User: The target is a hemerythrin from Comamonadaceae, perhaps one domain of a longer protein: MSIEWNESYKIGQAEIDQQHQHLFALTRALLEETDETRMRSLIMLLYKHTREHFELEEHLMRQLNFPDLHAHVHDHSHLLGKLNAISKEMGQGVFNKPALEQLMGDWTLRHILQDDAALAAFMR
The binder is a 79-residue minibinder that starts from this sequence: QSLTSLTVDEFVAAFERGDDSLLDEIDRLYAKGSEEDREFLAFFKNRYTELAPVIRATGDEDARENMRSLIELFVIFFQ

Modelled complex:
Amino acid sequence: MSIEWNESYKIGQAEIDQQHQHLFALTRALLEETDETRMRSLIMLLYKHTREHFELEEHLMRQLNFPDLHAHVHDHSHLLGKLNAISKEMGQGVFNKPALEQLMGDWTLRHILQDDAALAAFMR
Amino acid sequence: QSLTSLTVDEFVAAFERGDDSLLDEIDRLYAKGSEEDREFLAFFKNRYTELAPVIRATGDEDARENMRSLIELFVIFFQ
């Protein structure tokens, strides 16, 4: 069971699509990793790139006066909260793989294909 | 109590007193860090230096929450 990028996940905004692809690549690398030092490095980078991605989206939404900004920010905070929890457990020596799979599978894909697609449609 | 063993609450309290010595610790860790450590520490320092003046000038509560989250990550990854 791997988290696989699919071209059908593209929403039509090149920079956002590239960032989504990168987040999938980091998540997959982390799920496949067995070395604890590499796992720490990968989750640090996953967090950093996730934060930067959400900051870009929120910046764009503010510039555009996007009407669903607050709902989008709420989803971003929720997703970051889940990633924080996984990071804390890893710092305690426990990698919660099922939680990371769930975060990237159901919740992040729904966010991408519903919420980010709405942003991309608004930008057209 | 060692600076490198402070809790999140202790780091936040130091920041609220105007103590930015965490930036000196970040610079030390950056100098000897792996490429991945340096990438994250540069990200951390950038966000810290953006948030600190906003918090201190305005008391912006969202900025405070962001600063606390940033400090939590530092403790998780470098303690």
């Amino acid at each position: 069971m791997s988290i696989e990028w699919n071209e059908s996940y593209k929403i039509g905004q090149a920079e956002i699509d590239q960032q989504h692809q990168h987040l999938f690549a980091l998540t997959r690398a982390l799920l496949e990793e067995t070395d604890e030092t590499r796992m720490r490095s990968l989750i640090m980078l996953l967090y950093k790139h996730t934060r930067e991605h959400f900051e870009l989206e929120e910046h764009l939404m503010r510039q555009l006066n996007f009407p669903d900004l607050h709902a989008h920010v709420h989803d971003h905070s929720h997703l970051l909260g889940k990633l924080n929890a996984i990071s804390k457990e890893m710092g305690q020596g426990v990698f919660n793989k099922p939680a990371l799979e769930q975060l990237m599978g159901d919740w992040t894909l729904r966010h991408i294909l519903q919420d980010d697609a709405a942003l991309a449609a608004f930008m057209r | 109590q060692s600076l490198t063993s402070l809790t999140v609450d202790e780091f936040v309290a130091a920041f609220e007193r105007g103590d930015d010595s965490l930036l000196d610790e970040i610079d030390r860790l950056y100098a000897k860090g792996s490429e991945e450590d340096r990438e994250f520490l540069a990200f951390f320092k950038n966000r810290y230096t953006e948030l600190a003046p906003v918090i201190r000038a305005t008391g912006d509560e969202d900025a405070r929450e962001n600063m606390r989250s940033l400090i939590e990550l530092f403790v998780i990854f470098f303690q």
How does the starting design sit on the target?

Model: First, a caution: all the structures and outcomes here are computed predictions, and none comes from an assay. In the model, binder helices 3 and 4 lie across helices of the target. On helix 3, E36 pairs with target R38, D37 with target R40, E39 with target K48 and R47 with target E55, all as salt bridges. Between them, F40 rests on target M44, and F43 covers target K48, R51 and E52. On helix 4, L73 meets target Y47, I76 lies by target S87 and K88, F78 touches M44, and F77 reaches target I43, M44 and S87 while its backbone hydrogen-bonds to R40. So the interface mixes greasy contacts with a rim of charge pairs.

User: Take D37S+F78L first. What happens?

Model: D37 holds the salt bridge to target R40, and F78 sits against target M44. The mutant is predicted to impair binding badly, and the model can't place it reliably, so its new contacts can't be read. Serine has no charge to offer R40, which may be part of the loss, but the two swaps aren't separated. The starting design remains the incumbent.

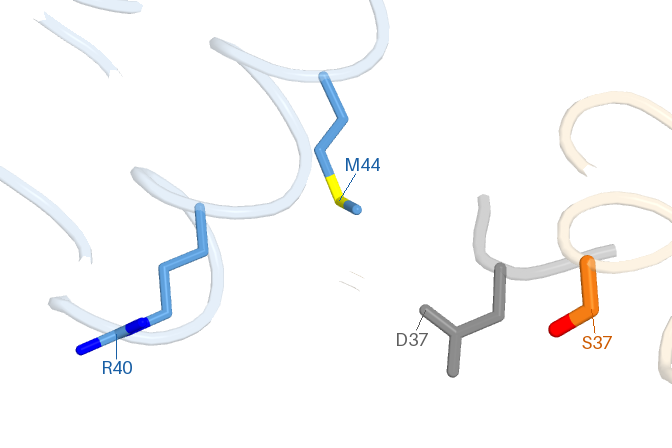
D37S beside target R40 and M44, with the old side chain in gray, the new one in orange and the target's residues in blue. Here and below, any dashes link polar atoms that lie close in one sampled model; only those that persist from model to model count as bonds in the text.

User: What about F40M+F43Y+R47K?

Model: These residues meet target M44 (F40), target K48, R51 and E52 (F43), and target E55 (R47, through a salt bridge). Predicted affinity decreases, though less drastically than in the previous mutant. Again there is no dependable pose. K47 would keep the positive charge facing E55, so lost charge there is an unlikely culprit. Beyond that, the contacts don't say which swap hurts. The incumbent stands.

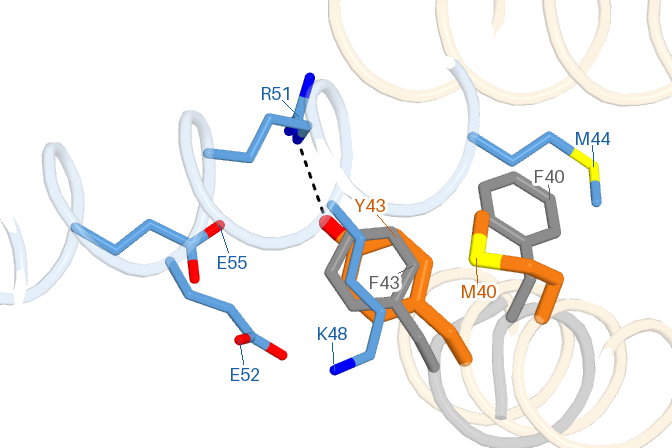
F43Y and F40M, with target M44, K48, R51, E52 and E55.

User: And E36W+L73D?

Model: E36 pairs with target R38 and lies against target S41 and L45, while L73 covers target Y47. This mutant is computed to be unfavorable, so the incumbent is kept. Yet it isn't short of contacts: W36 moves onto M44, and D73 hydrogen-bonds to target Y47 and N84 and forms a salt bridge with target R51. Elsewhere, E39 loses L45, and F77 loses I43 and its backbone hydrogen bond to R40. Tryptophan can't replace the charge that faced R38, which may outweigh the gains.

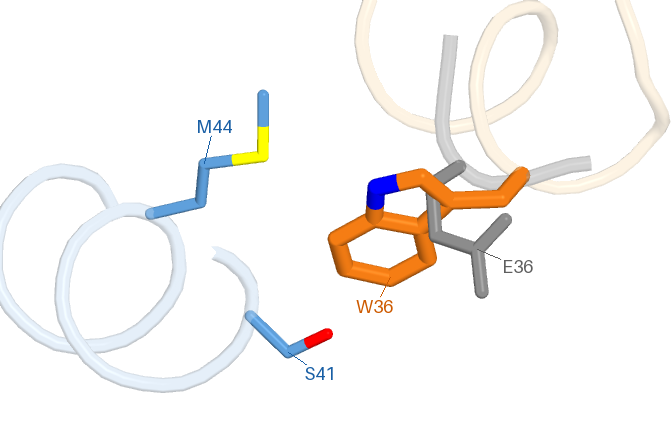
E36W near target S41 and M44, with the old binder laid onto the new pose.

User: Next, E72A+F77A. What do those residues do beforehand?

Model: E72 has no lasting contact with the target. F77 is busy, touching target I43, M44 and S87 and hydrogen-bonding to R40 through its backbone. The mutant is predicted to weaken binding, and its pose can't be trusted. Alanine is far smaller than phenylalanine, so it probably leaves much of that greasy contact unfilled. The starting design is still the incumbent.

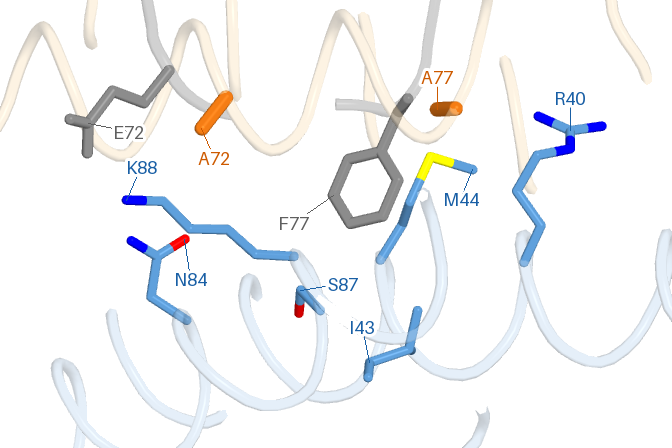
F77A and E72A, with target R40, I43, M44, N84, S87 and K88.

User: Now D62R+I76T?

Model: D62 touches nothing steadily, and I76 lies against target S87 and K88. Here predicted affinity increases by a large margin, so both swaps are carried forward in a new incumbent. R62 forms a salt bridge with target E58 and lies on target V73, though another positive charge is close by. T76 only grazes S87, K88 and G91. N66 now meets target R51, and the backbone of S69 hydrogen-bonds to target N84, while D37 and the backbone of F77 let go of R40. The new charge pair with E58 is a plausible source of the gain, but neither swap is tested alone.

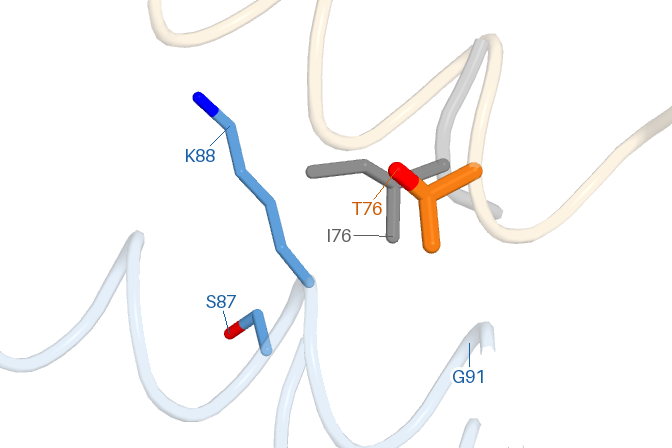
I76T, with target S87, K88 and G91.

User: On that new incumbent, what does E39Q+N66Q+F77L do?

Model: E39 pairs with target K48, hydrogen-bonds to target H49 and touches L45. N66 rests on R51, and F77 spans target R40, I43, M44, S87 and M90. The mutant is predicted to leave binding about where it was, so the incumbent stays. Q39 keeps its contact with L45 and K48 but loses the salt bridge, Q66 adds a backbone hydrogen bond to R51, and L77 gives up only I43. Leucine is still large and nonpolar, which may be why position 77 tolerates it here.

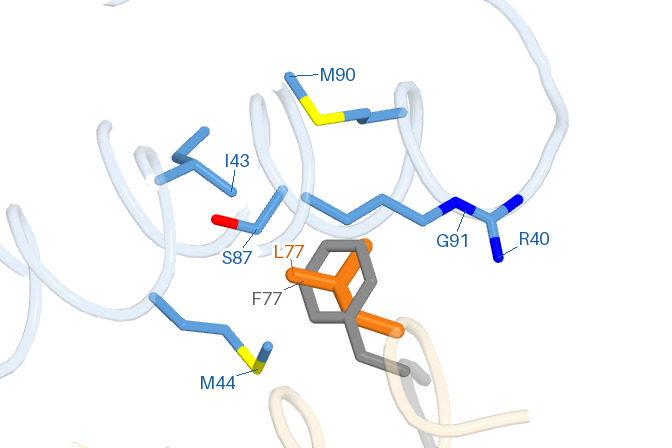
F77L, with target R40, I43, M44, S87, M90 and G91.

User: E36M+E39D+R47N?

Model: All three start in salt bridges: E36 with target R38, E39 with target K48 and R47 with target E55. The mutant is predicted to destabilize the complex severely, and the incumbent is retained. The binder shifts on the target. M36 now meets R51 and L80, D39 hydrogen-bonds to Y47 and N84, and N47 hydrogen-bonds to R40. F43 loses R51 and E52, and R62 loses V73. Methionine and asparagine both discard a charge that had a partner, a likely contributor.

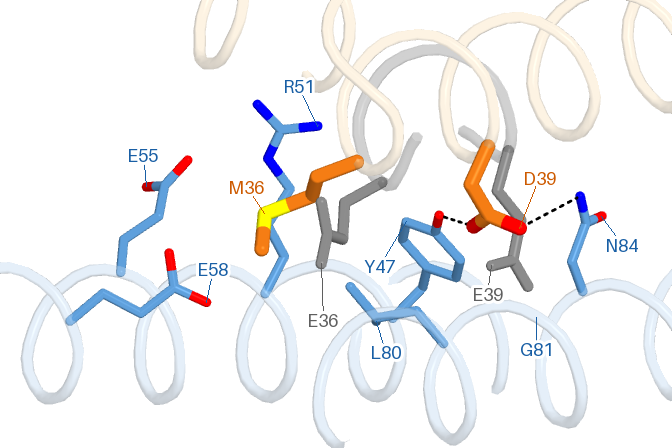
E36M and E39D, with target Y47, R51, E55, E58, L80, G81 and N84, and the old binder laid onto the new pose.

User: How about L73Y+F78M?

Model: L73 sits on target Y47 and F78 on target M44. The mutant is computed to be strongly unfavorable, so nothing changes in the incumbent. Y73 touches more than leucine did, reaching Y47, N84 and S87, but M78 finds no lasting contact. S69 also drops its backbone hydrogen bond to N84, and F77 loses M90. Tyrosine's extra bulk may disturb its neighbors, though the pair can't be untangled.

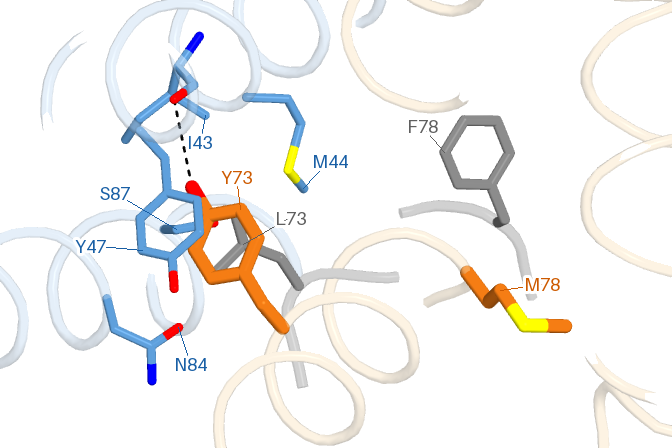
L73Y and F78M, with target I43, M44, Y47, N84 and S87.

User: F43T+F77E?

Model: F43 covers target K48, R51 and E52, and F77 covers R40, I43, M44, S87 and M90. Predicted affinity falls steeply, and the incumbent holds. No pose is reliable enough to interpret. Glutamate would put a charge among nonpolar residues such as I43 and M44, a probable penalty, with threonine's smaller size possibly adding to it.

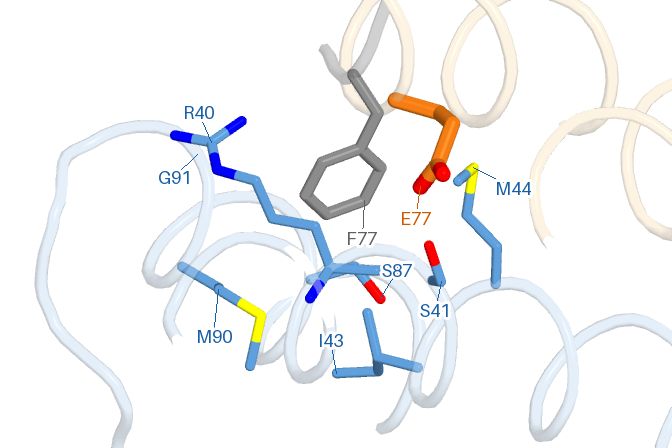
F77E, with target R40, S41, I43, M44, S87, M90 and G91, laid onto the earlier design's pose.

User: And F43E+L51E?

Model: F43 has the same contacts as before, and L51 only brushes target R51. This mutant, too, is predicted to impair binding heavily, without a usable pose, so the incumbent is unchanged. Glutamate could in principle attract K48 and R51, but it would also face E52, and it gives up the aromatic surface. That trade looks poor, although L51E may share the blame.

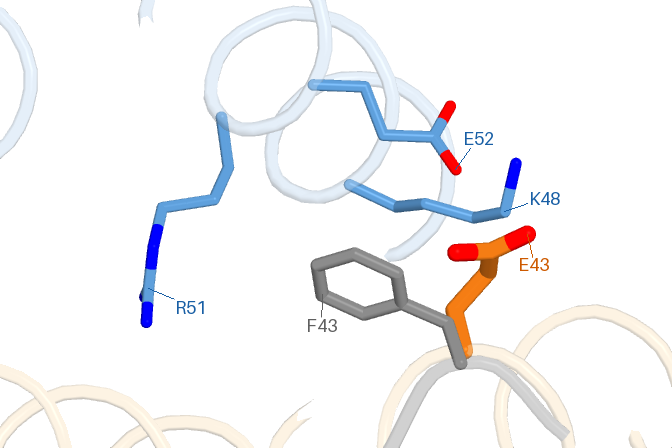
F43E, with target K48, R51 and E52, laid onto the earlier design's pose.

User: What of F40L+F43R+F77Y?

Model: This changes three phenylalanines at once: F40 on target M44, F43 on target K48, R51 and E52, and F77 in its nonpolar patch around I43 and M44. The mutant is predicted to weaken binding greatly, and the model settles on no clear placement. R43 would bring a positive charge to K48 and R51, which probably repel it. The other two swaps can't be judged separately, and the incumbent remains.

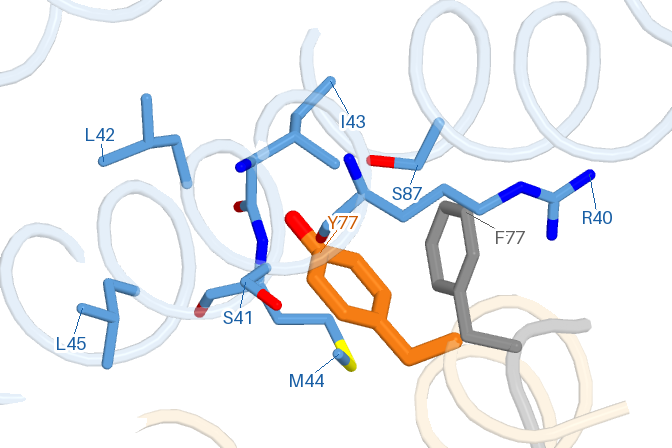
F77Y, with target R40, S41, L42, I43, M44, L45 and S87, laid onto the earlier design's pose.

User: D37W+E39K+F40Y?

Model: In the incumbent, D37 makes only slight contact with target S41 and M44, E39 pairs with K48 and hydrogen-bonds to H49, and F40 rests on M44. The mutant is computed to be highly unfavorable and isn't adopted. Its contacts can't be read with confidence. K39 would set a positive charge against K48 where a salt bridge had been, a likely cost.

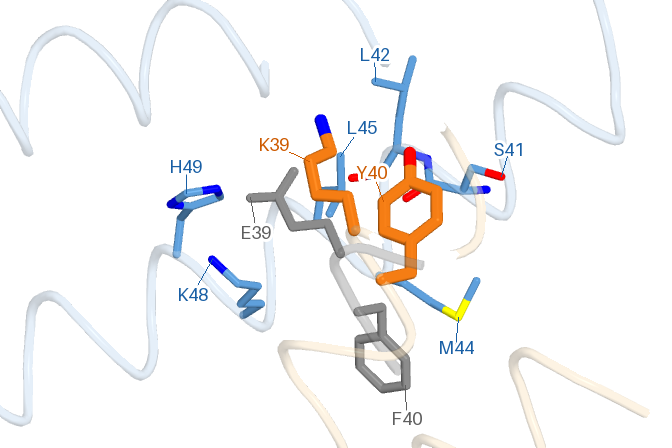
F40Y and E39K, with target S41, L42, M44, L45, K48 and H49, laid onto the earlier design's pose.

User: E39R+F40M?

Model: Again E39 is the partner of target K48, and F40 the cover over target M44. The mutant is predicted to destabilize the complex by a wide margin, with no credible pose, and the incumbent survives. Arginine, like lysine, should repel K48, but F40M may also contribute.

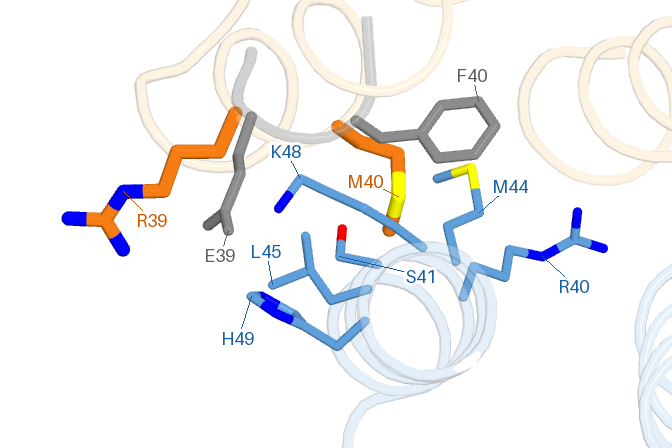
F40M and E39R, with target R40, S41, M44, L45, K48 and H49, laid onto the earlier design's pose.

User: Then E36K+L70M?

Model: E36 forms the salt bridge with target R38 and touches S41 and L45, and L70 lightly grazes target Y47 and R51. Predicted affinity decreases sharply, the pose is unresolved, and the incumbent is kept. K36 would turn an attraction to R38 into a likely repulsion. What L70M does by itself is unknown.

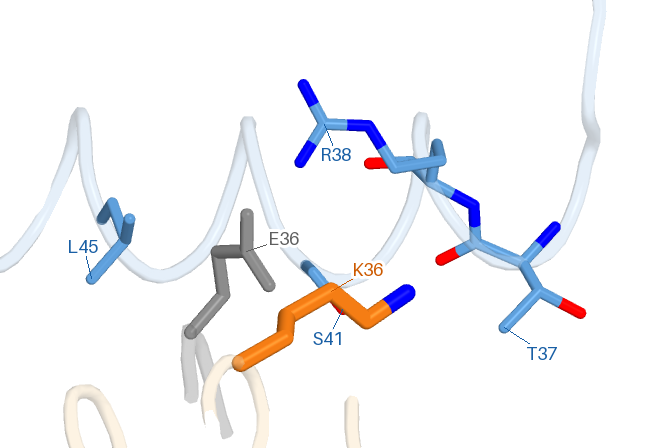
E36K, with target T37, R38, S41 and L45, laid onto the earlier design's pose.

User: R47F+L51M?

Model: R47 pairs with target E55, and L51 just touches target R51. The mutant is predicted to impair binding by a large amount, so the incumbent goes on unaltered. Neither F47 nor M51 keeps a steady contact, and S69 loses its backbone hydrogen bond to N84. Phenylalanine has no charge for E55, which probably matters here.

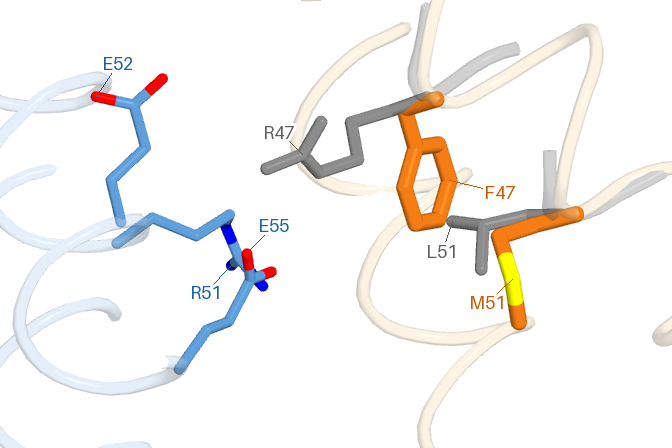
R47F and L51M, with target R51, E52 and E55.

User: E36D+R47K+L73V?

Model: E36 and R47 hold salt bridges to target R38 and E55, and L73 sits on target Y47. This mutant is predicted to strengthen binding clearly, and all three swaps enter the new incumbent. D36, K47 and V73 keep those partners. R62 adds a hydrogen bond to target S77, and S69 adds hydrogen bonds to Y47 and N84. Keeping charge and nonpolar character likely explains why the swaps are tolerated, but not which one brings the gain.

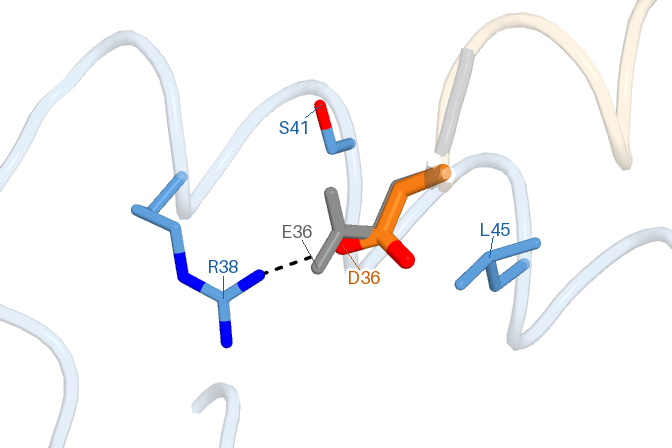
E36D, with target R38, S41 and L45.

User: And from there, D36S+E39D?

Model: D36 pairs with target R38 and touches S41 and L45, while E39 pairs with K48 and hydrogen-bonds to H49. The mutant is computed to be favorable, a clear step up, and becomes the incumbent. S36 gives up R38 but hydrogen-bonds to S41. D39 keeps the salt bridge with K48, though not the contacts with L45 and H49. D37 pairs with R40 again, and E65 hydrogen-bonds to S77. Small, polar serine seems to suit S41, and aspartate preserves the charge K48 favors, but their shares are unknown.

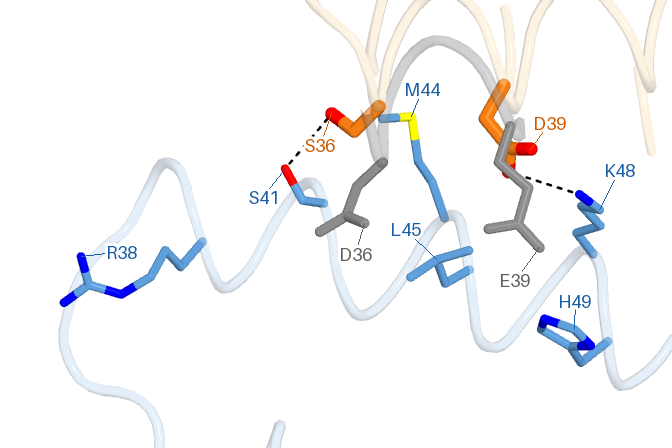
E39D and D36S, with target R38, S41, M44, L45, K48 and H49.

User: Which design is the overall best, and how does it differ from the start?

Model: It is this last incumbent, predicted to bind far better than the starting design. It carries E36S, E39D, R47K, D62R, L73V and I76T: QSLTSLTVDEFVAAFERGDDSLLDEIDRLYAKGSESDRDFLAFFKNKYTELAPVIRATGDERARENMRSLIEVFVTFFQ

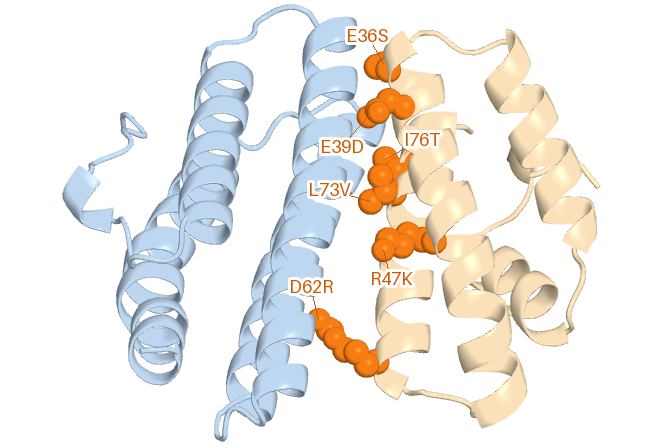
The whole final complex, with the target in pale blue, the binder in pale orange and the side chains that differ from the start as orange spheres.

User: So what does this target want from a binder?

Model: The predictions favor a nonpolar core with matched charges around it. F40, F43 and F77 carry much of that core, over target M44, over K48, R51 and E52, and over the I43–M44–M90 patch. Every mutant that changes F40 or F43 loses, always alongside other swaps, so keeping phenylalanine is the safer choice. Position 77 wants a large nonpolar side chain: leucine holds level in one mutant, while those with alanine, glutamate or tyrosine lose. F78 is best left alone too, though its swaps were never isolated.

Around the core, position 39 should avoid positive charge, because it faces K48. Aspartate appears in both a losing and a winning mutant, so its surroundings matter. Position 47 favors a positive charge for E55, and lysine can serve, though it also appears in one losing mutant. An arginine at 62 can pair with E58. Position 36 accepts small polar serine beside S41, while mutants with tryptophan, methionine or lysine there lose. Position 73 favors a modest nonpolar residue against Y47, such as valine, over aspartate or tyrosine. D37 is worth keeping for R40.

The broader lesson is that more contacts don't guarantee a better prediction: D73 and Y73 both gain partners in mutants that lose. Since the swaps came in groups, these are leanings, not proofs, and whether any of these designs really binds is unknown.